# Antibody variants against a DUF1805 domain-containing protein

Target, a DUF1805 domain-containing protein from Planctomycetota: MSQPLPRHTTRELSFENGTAIGISNRWNGGQYCSILTEAGIVGCGIYDLATATEFGQAIAIAKGTPEIPLVEPEDLFDAPIVGCTPRAEEIGVRPGMTGREAAELMLKAGP

Starting Fv, with heavy (HC) and light (LC) chains each numbered sequentially: VH: QITLKESGPTLVKPTQTLTLTCTFSGFSKSEGFVHDSWIRQPPGKALEWLASIDKFDNKFNNPSLKSRLTVTKDTSKNQVVLTMTNMDPVDTATYYCARIDLGLRPYLVIDVWGQGTLVTVSS VL: DIQMTQSPSSLSTSVGDRVTITCRASQGISKYLAWYQQKPGKAPKLLIYAASTLESGVASRFSGSGSGTDFTFTISSLQPEDVATYFCQQDYTVQFTFGQGTKLEIK

Predicted complex (target, then binder):
Amino acid sequence: MSQPLPRHTTRELSFENGTAIGISNRWNGGQYCSILTEAGIVGCGIYDLATATEFGQAIAIAKGTPEIPLVEPEDLFDAPIVGCTPRAEEIGVRPGMTGREAAELMLKAGP
Amino acid sequence: QITLKESGPTLVKPTQTLTLTCTFSGFSKSEGFVHDSWIRQPPGKALEWLASIDKFDNKFNNPSLKSRLTVTKDTSKNQVVLTMTNMDPVDTATYYCARIDLGLRPYLVIDVWGQGTLVTVSS
Amino acid sequence: DIQMTQSPSSLSTSVGDRVTITCRASQGISKYLAWYQQKPGKAPKLLIYAASTLESGVASRFSGSGSGTDFTFTISSLQPEDVATYFCQQDYTVQFTFGQGTKLEIK
């Protein structure tokens, strides 16, 4: 029998302010998901805010729990943002917002 | 220019539920995100944020009051409603509704305040 | 949550004097700090946002400075119409909080 492969899915996500790309990745012992826009990324805790800040990137990090992990990009919609880069703050993203609100602000801001 | 007005009871008894309505009128030039907020001020004391609701119906409650607060909106009536359960005399305050317009500037600062309504909690 | 500690709690001074009010955050909040003026029986009025940006239509005698945890609000020359209570507000998070206020009076 073949061993299970890692899973990767990509799909378009429709928001009021535009279209984003949702991704989900799973591998042995790990998972992450993201909402990708041309202005920036809403992601889970795997993203390193210090590196993103060094490169002037807009990244906002949402938090899951062991009971409600962030696996699919739609899981980010209602998850709280717990940190973001200075570029994301300039766009208007703040800790305590939801991933949906952060994604909408990034889409409104554009590249 | 947008105008906000609070309405609801001015006197409630301890343990009762307070329901306040904020009615919006006029035009906003911004098409961006708004946060509509409820903020209270006990007589002679600091302002305290209670709850907010955004354009997409995301709700944010003050954690110290979380189980007591419900915020909802009715876009067809241009209204935002606060419900606060189990009122106590310490909840006596002037209650304000307020609008934050992130499309106008990317800061969570209040662009427009309502006039405020004093709610007294007494037997 | 982020606590805002404001000082002094009250201040009595003369027309023409320089007024300084401070606000300290319990954690770093970058520049996300606003100042409001509240006159008796009225809702607050926004004076300053982003620590130092003056709101449109606000007199130039008002100013703000600071970043991180320590912020200062200044009236360069007090006028009679400036009698009010002044509040700071952090807007670093959606759970925004206010300072306790400084009541400003004229001798």
């Amino acid at each position: 029998m073949s061993q299970p492969l890692p899973r990767h899915t990509t799909r378009e996500l429709s928001f009021e302010n535009g279209t984003a790309i949702g991704i989900s990745n799973r591998w042995n012992g790990g998972q992450y998901c993201s909402i990708l826009t041309e202005a920036g990324i809403v992601g889970c805790g795997i993203y390193d805010l210090a590196t993103a800040t060094e490169f002037g990137q807009a990244i906002a990090i949402a938090k899951g729990t062991p009971e409600i992990p962030l696996v699919e990009p739609e899981d980010l919609f209602d998850a709280p943002i717990v940190g973001c880069t200075p570029r994301a703050e300039e766009i208007g993203v703040r800790p305590g917002m939801t991933g949906r609100e952060a994604a909408e602000l990034m889409l409104k801001a554009g590249p | 220019q947008i105008t906000l007005k609070e309405s609801g009871p001015t006197l409630v008894k301890p343990t009762q539920t307070l329901t306040l309505t904020c009615t919006f009128s006029g035009f906003s030039k911004s098409e961006g995100f708004v946060h509509d907020s409820w903020i209270r001020q006990p007589p002679g004391k600091a302002l305290e944020w209670l709850a907010s609701i955004d354009k997409f119906d995301n709700k944010f409650n003050n954690p110290s009051l979380k189980s007591r607060l419900t915020v909802t909106k009715d876009t067809s009536k241009n209204q935002v409603v606060l419900t606060m359960t189990n009122m106590d005399p310490v909840d006596t305050a002037t209650y304000y509704c307020a609008r934050i317009d992130l499309g106008l500037r990317p800061y969570l600062v209040i662009d427009v305040w309502g006039q405020g309504t004093l709610v007294t909690v007494s037997s | 949550d982020i606590q805002m500690t404001q000082s002094p709690s009250s201040l009595s001074t003369s027309v023409g004097d320089r007024v300084t009010i401070t606000c300290r955050a319990s954690q770093g909040i970058s520049k996300y700090l606003a100042w409001y003026q509240q006159k008796p029986g009225k809702a607050p009025k926004l004076l300053i946002y982003a620590a130092s940006t003056l709101e449109s239509g606000v007199a130039s005698r008002f100013s703000g400075s600071g970043s991180g945890t320590d912020f200062t609000f200044t009236i360069s020359s007090l006028q009679p119409e400036d009698v009010a209570t002044y509040f700071c507000q952090q807007d670093y998070t959606v759970q925004f909080t206010f300072g306790q206020g400084t009541k400003l009076e004229i001798k």

Every structure and effect here is a computed prediction, with nothing measured at the bench.

## 1. LC Y92->H

LC Y92, in CDR-L3, only grazes target E89, R94 and P95. Carrying LC Y92->H, the antibody is predicted to be a far weaker binder than the start.

The mutant cannot be placed on the target with confidence. Histidine is smaller and may fill this edge of the site less well, but such faint contacts do not explain so large a loss. The starting Fv remains the working design.

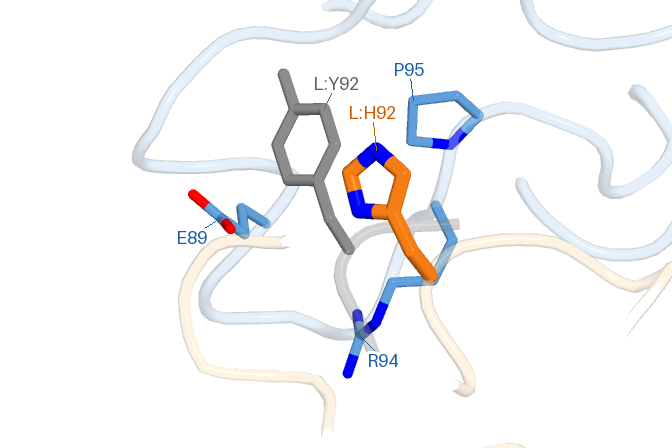
LC Y92->H beside target E89, R94 and P95, with the old side chain in gray, the new one in orange and target residues in blue. Throughout, dashed lines are the polar contacts of just the one model drawn; the text counts only contacts that most of the models share.

## 2. HC D54->N/F56->R

Both swaps lie in CDR-H2. HC D54 sits near the like-charged target E101, and HC F56 rests against target E16, R100 and E104. The predicted effect of the pair is that binding gets much weaker.

No reliable complex emerges. Removing an acid and adding a base looks reasonable beside these glutamates, but arginine also gives up the phenyl ring and brings a positive charge near target R100. This mutant alone cannot separate the swaps, and it is set aside.

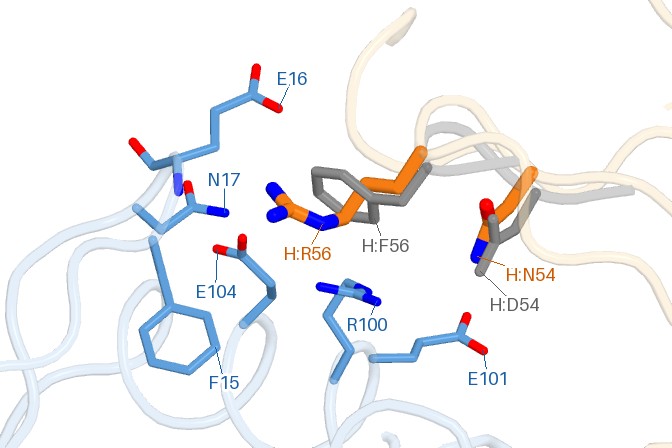
HC D54->N/F56->R overlaid on the working design's pose, near target E16, R100, E101 and E104.

## 3. HC F56->W/LC Y32->D

HC F56 covers target E16, R100 and E104. LC Y32, in CDR-L1, lies against target E89 and R94 and hydrogen-bonds to the former. The prediction for these swaps on the target: severe impairment.

The binding geometry becomes uncertain. Tryptophan may be too bulky for its place, while aspartate removes a ring and puts an acid near target E89. Either or both could be responsible, and neither is kept.

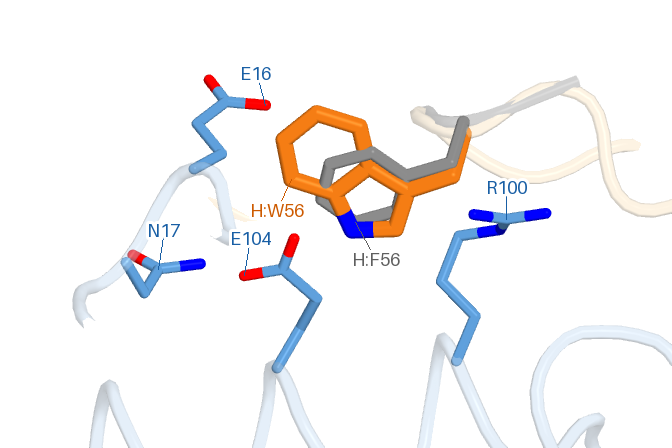
HC F56->W superimposed on the working design's pose, with target E16, N17, R100 and E104.

## 4. HC F56->I

The ring that meets target E16, R100 and E104 is now replaced on its own. Here HC F56->I sharply lowers predicted binding.

There is no dependable pose to inspect. Isoleucine is still hydrophobic, so shape seems to matter: a flat ring of the right size may lie across these long target side chains better than a branched group can. The working design keeps HC F56.

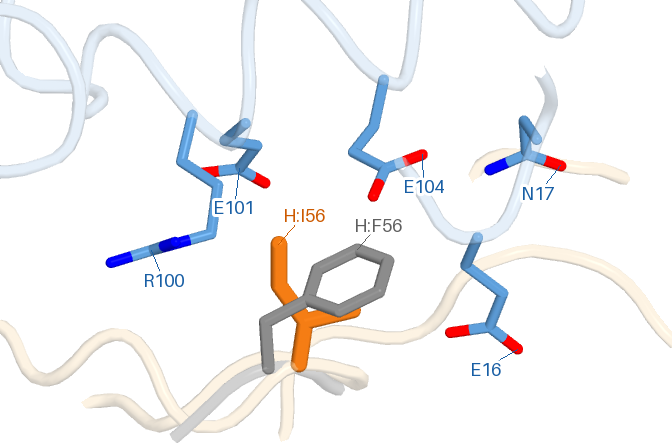
HC F56->I laid over the working design's pose, among target E16, R100, E101 and E104.

## 5. LC T93->D

LC T93, in CDR-L3, leans on target P95. After LC T93->D, the interface is expected to be far less stable.

The mutant finds no convincing position on the target. Threonine has a methyl group to offer the nonpolar proline ring, whereas aspartate would probably have to shed water there without gaining a charged partner. The swap is dropped.

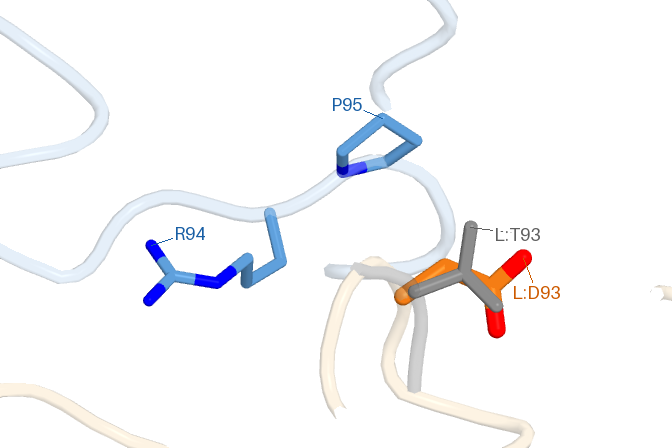
LC T93->D next to target R94 and P95.

## 6. LC D91->A

LC D91, also in CDR-L3, holds target R94 through a salt bridge and a hydrogen bond from its own backbone. With alanine here, the antibody is predicted to bind far more weakly than the working design.

The modelled complex is too uncertain to read. Alanine could in principle keep the backbone bond but cannot pair with arginine's charge, which suggests that the salt bridge is an anchor. LC D91 stays.

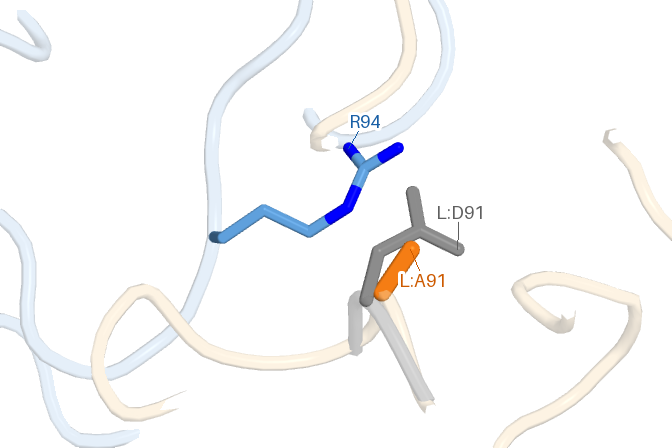
LC D91->A overlaid on the working design's pose, facing target R94.

## 7. HC F33->N

HC F33, in CDR-H1, sits against target E101, E104 and L105 on a helix. The computed effect of HC F33->N is that binding gets much weaker.

No trustworthy pose results. A short, polar amide is probably a poor cover for target L105 and the carbon stems of the neighboring glutamates. The working design is unchanged.

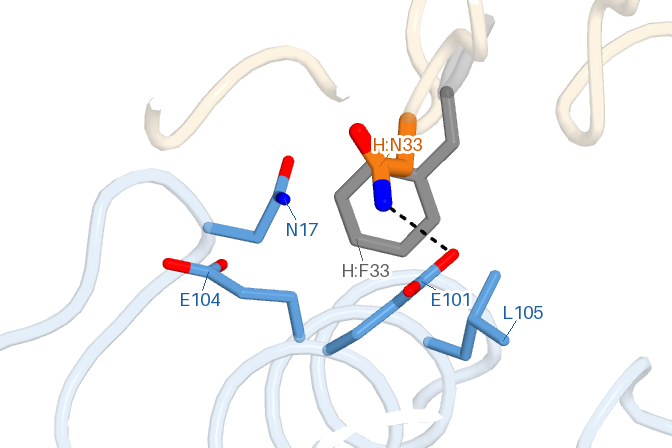
HC F33->N with target N17, E101, E104 and L105.

## 8. HC D54->N

HC D54 holds its negative charge close to target E101, and this time it is the only residue changed. The prediction for HC D54->N on the target: a large improvement.

HC N54 now touches target E101 and hydrogen-bonds to it. HC F56 also gains contact with that glutamate, while HC F33 loses it. Asparagine is about the size of aspartate but is neutral and can donate a hydrogen bond, so it plausibly turns a repulsion into an attraction. In hindsight, the loss in mutant 2 points to HC F56->R. This mutant becomes the working design.

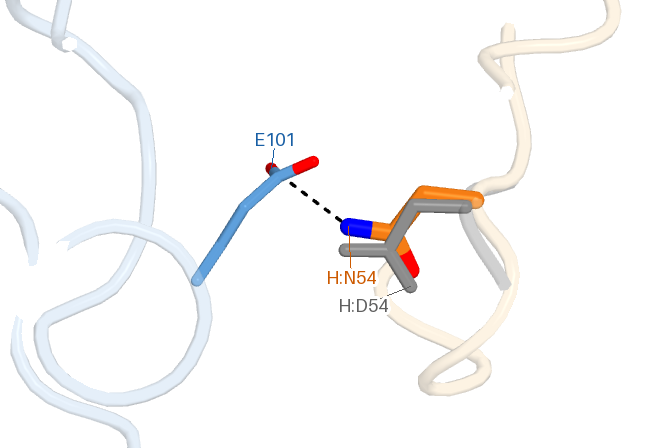
HC D54->N beside target E101.

## 9. HC Y107->Q/LC V94->M

HC Y107, in CDR-H3, just brushes target R94. LC V94, in CDR-L3, shares a main-chain hydrogen bond with target P95 and nestles against target G96 and M97. Here the pair lowers predicted binding.

Both new residues keep their predecessors' contacts, and the differences appear elsewhere. HC F60 reaches target T98, but HC F33 leaves target K108, HC F56 leaves target E101, and LC Y32 loses its hydrogen bond to target E89. The antibody may sit a little differently, though neither swap can be singled out. Both are discarded.

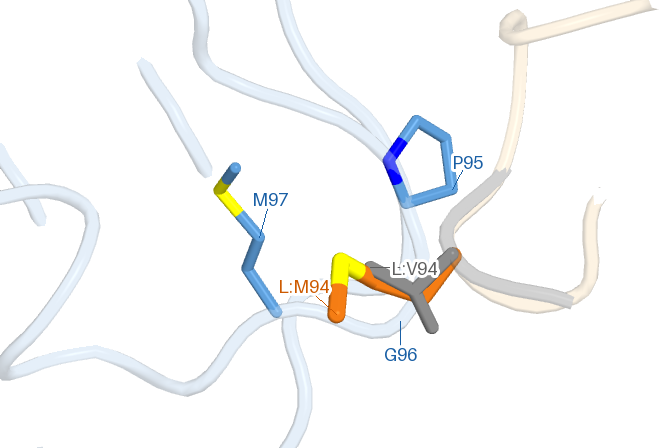
LC V94->M against target P95, G96 and M97.

## 10. HC F33->K

In the working design, HC F33 touches target E104, L105 and K108. The modelled interface after HC F33->K is much less stable.

The antibody has no well-defined placement. Despite the nearby glutamates, lysine may be a poor match for nonpolar target L105 and may be repelled by target K108. Together with mutant 7, this suggests a need for a hydrophobic side chain. The swap is not kept.

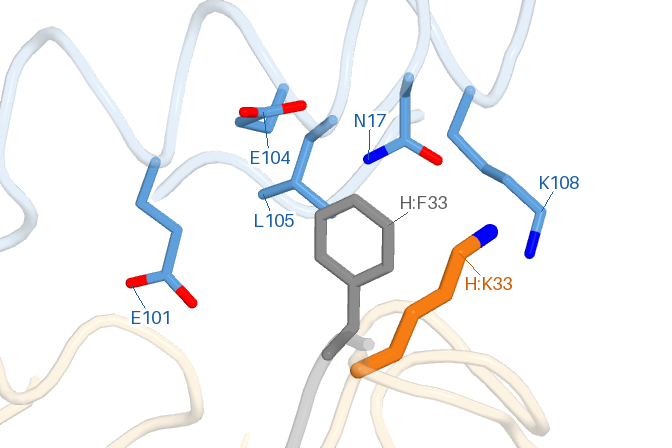
HC F33->K superimposed on the working design's pose, near target E101, E104, L105 and K108.

## 11. LC V94->Q

LC V94 bonds to target P95 through the main chain and contacts target G96 and M97. Carrying LC V94->Q, the antibody is expected to be a much weaker binder than the working design.

Its pose is unresolved. Glutamine has the same backbone groups, so the trouble probably comes from a longer, polar side chain in a close fit against the target loop. Methionine in mutant 9 is consistent with a preference for something compact, although it is not tested alone. Valine stays.

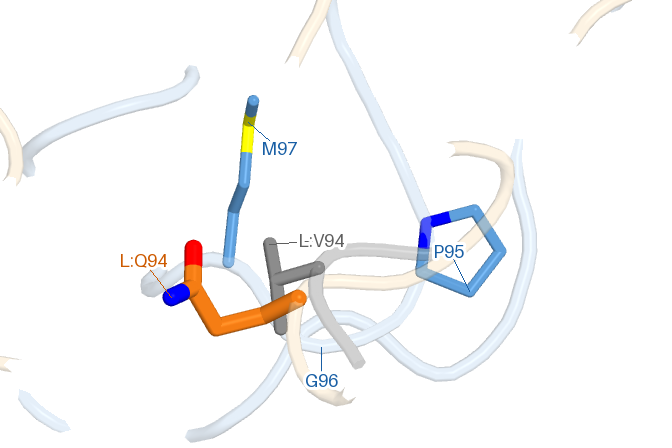
LC V94->Q alongside target P95, G96 and M97.

## 12. HC N58->Q/L104->D

HC N58, in CDR-H2, touches and hydrogen-bonds to target T98. HC L104, in CDR-H3, has no lasting contact with the target. The expected effect of the two swaps is that binding gets stronger.

HC Q58 keeps its hold on target T98, adds hydrogen bonds to target D78 and the backbone of target F77, and lies against target R100. HC D104 still has no regular partner. Elsewhere, HC F60 meets target T98, HC L102 meets target M97, and LC Y92 takes over from LC Y32 in bonding to target E89. HC F56 loses touch with target E101.

Glutamine's extra methylene plausibly lets the amide reach more partners, but the swaps are not tested apart, and an indirect effect on CDR-H3 is also possible. Both join HC D54->N in the working design.

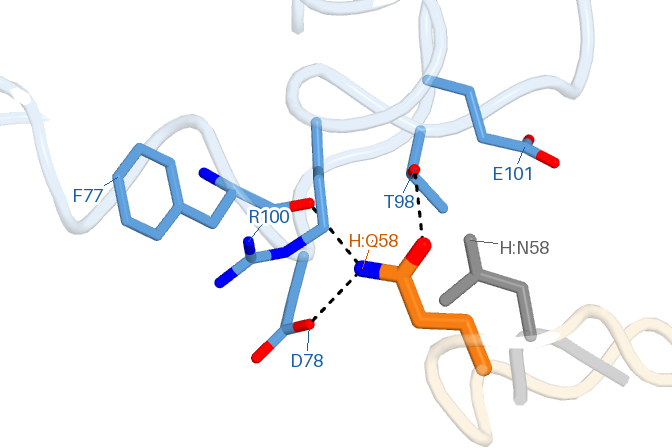
HC N58->Q among target F77, D78, T98 and R100.

## 13. HC F33->L

At this stage HC F33 rests on target E104 and L105. The prediction for HC F33->L on the target: improvement.

HC L33 keeps target L105 and trades target E104 for E101. Set beside the asparagine and lysine mutants, this suggests that the position needs nonpolar surface but no aromatic ring, and that the smaller leucine fits the helix better. The swap enters the working design.

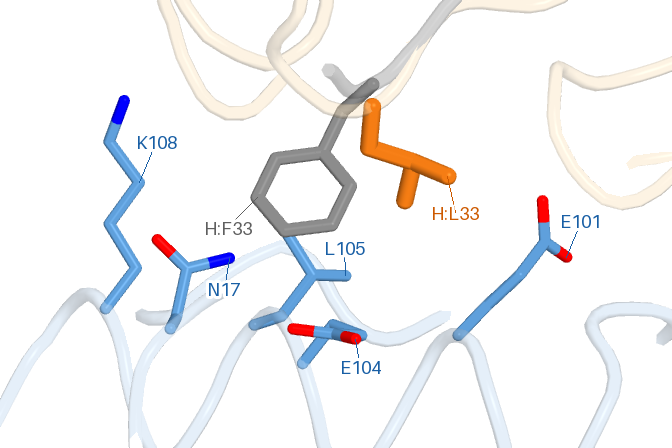
HC F33->L near target E101, E104, L105 and K108.

## 14. HC F56->H/P106->D

HC F56 spans target E16, R100 and E104, and the backbone of HC P106, in CDR-H3, hydrogen-bonds to target R94. Here the two swaps greatly lower computed binding.

HC H56 retains only target R100. HC D106 loses the backbone bond and merely skims target E90 and I91. HC Q58 also lets go of the target F77 backbone, and HC F60 and L102 both come away from target M97.

The smaller, more polar ring may cover too little, while replacing proline may loosen the loop and bring an acid near target E90. Their shares of the loss are unknown, and neither swap is kept.

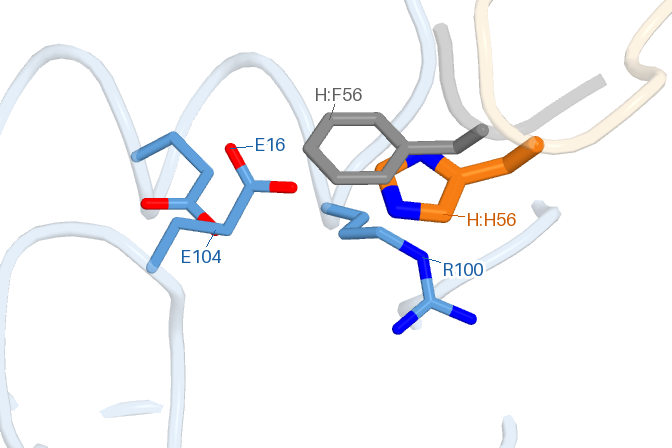
HC F56->H with target E16, R100 and E104.

## 15. LC E55->Q

LC E55, in CDR-L2, makes no persistent contact with the target. After LC E55->Q, the interface is predicted to be about as stable as before.

LC Q55 likewise stays out of the interface. Unlike HC D54, this acid apparently has no close repulsion to relieve. The working design keeps LC E55.

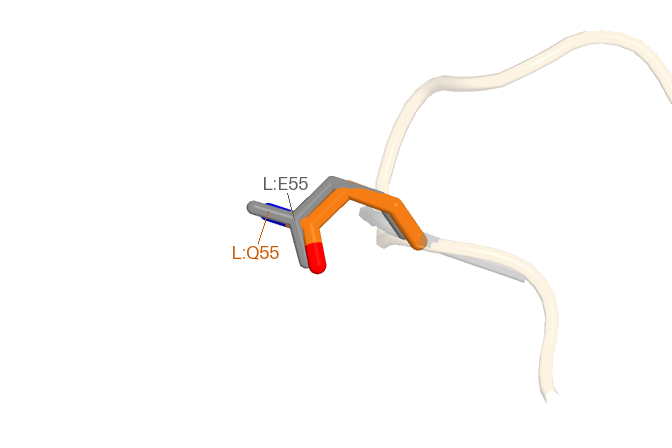
LC E55->Q, with no target residue near enough to be drawn.

## The resulting design and what the target wants

The best design overall is mutant 13, which carries HC F33->L/D54->N/N58->Q/L104->D with an unchanged LC. It is predicted to bind far better than the start, and its interface is modelled with confidence.

Final sequence: VH: QITLKESGPTLVKPTQTLTLTCTFSGFSKSEGLVHDSWIRQPPGKALEWLASINKFDQKFNNPSLKSRLTVTKDTSKNQVVLTMTNMDPVDTATYYCARIDLGDRPYLVIDVWGQGTLVTVSS VL: DIQMTQSPSSLSTSVGDRVTITCRASQGISKYLAWYQQKPGKAPKLLIYAASTLESGVASRFSGSGSGTDFTFTISSLQPEDVATYFCQQDYTVQFTFGQGTKLEIK

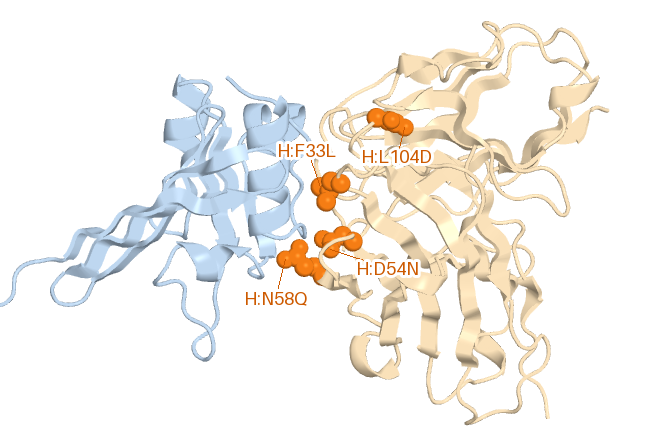
The whole final complex, with the target in pale blue, the antibody in pale orange and the side chains that differ from the start as orange spheres.

Around target E101, the predictions favor hydrogen-bond partners flanked by nonpolar side chains. A neutral amide at HC 54 gives the clearest gain, joining HC H35 in bonding to that glutamate. HC 33 does best with leucine against target L105, and HC 56 with phenylalanine across target E16, R100 and E104. Glutamine at HC 58 reaches target F77, D78 and T98, although its benefit is seen only together with HC L104->D. HC K55 forms a salt bridge with target E16, and HC F60, L102 and L108 gather around target M97, but no swap tests these positions.

Along the target loop from R94 to M97, the predictions favor leaving CDR-L3 intact: an acid at LC 91 for target R94, tyrosine at LC 92 by target E89, threonine at LC 93 on target P95, and compact valine at LC 94. LC Y32 and HC P106 also engage target R94 and look worth keeping, on the evidence of paired swaps only.

The predictions argue against an acid beside target E101 or P95, a polar or charged residue at HC 33, a long polar one at LC 94, and the tested replacements for the HC F56 ring. Although the site is rich in glutamates, making the antibody more positive is not enough: the favored side chains match their immediate neighbors in both shape and charge.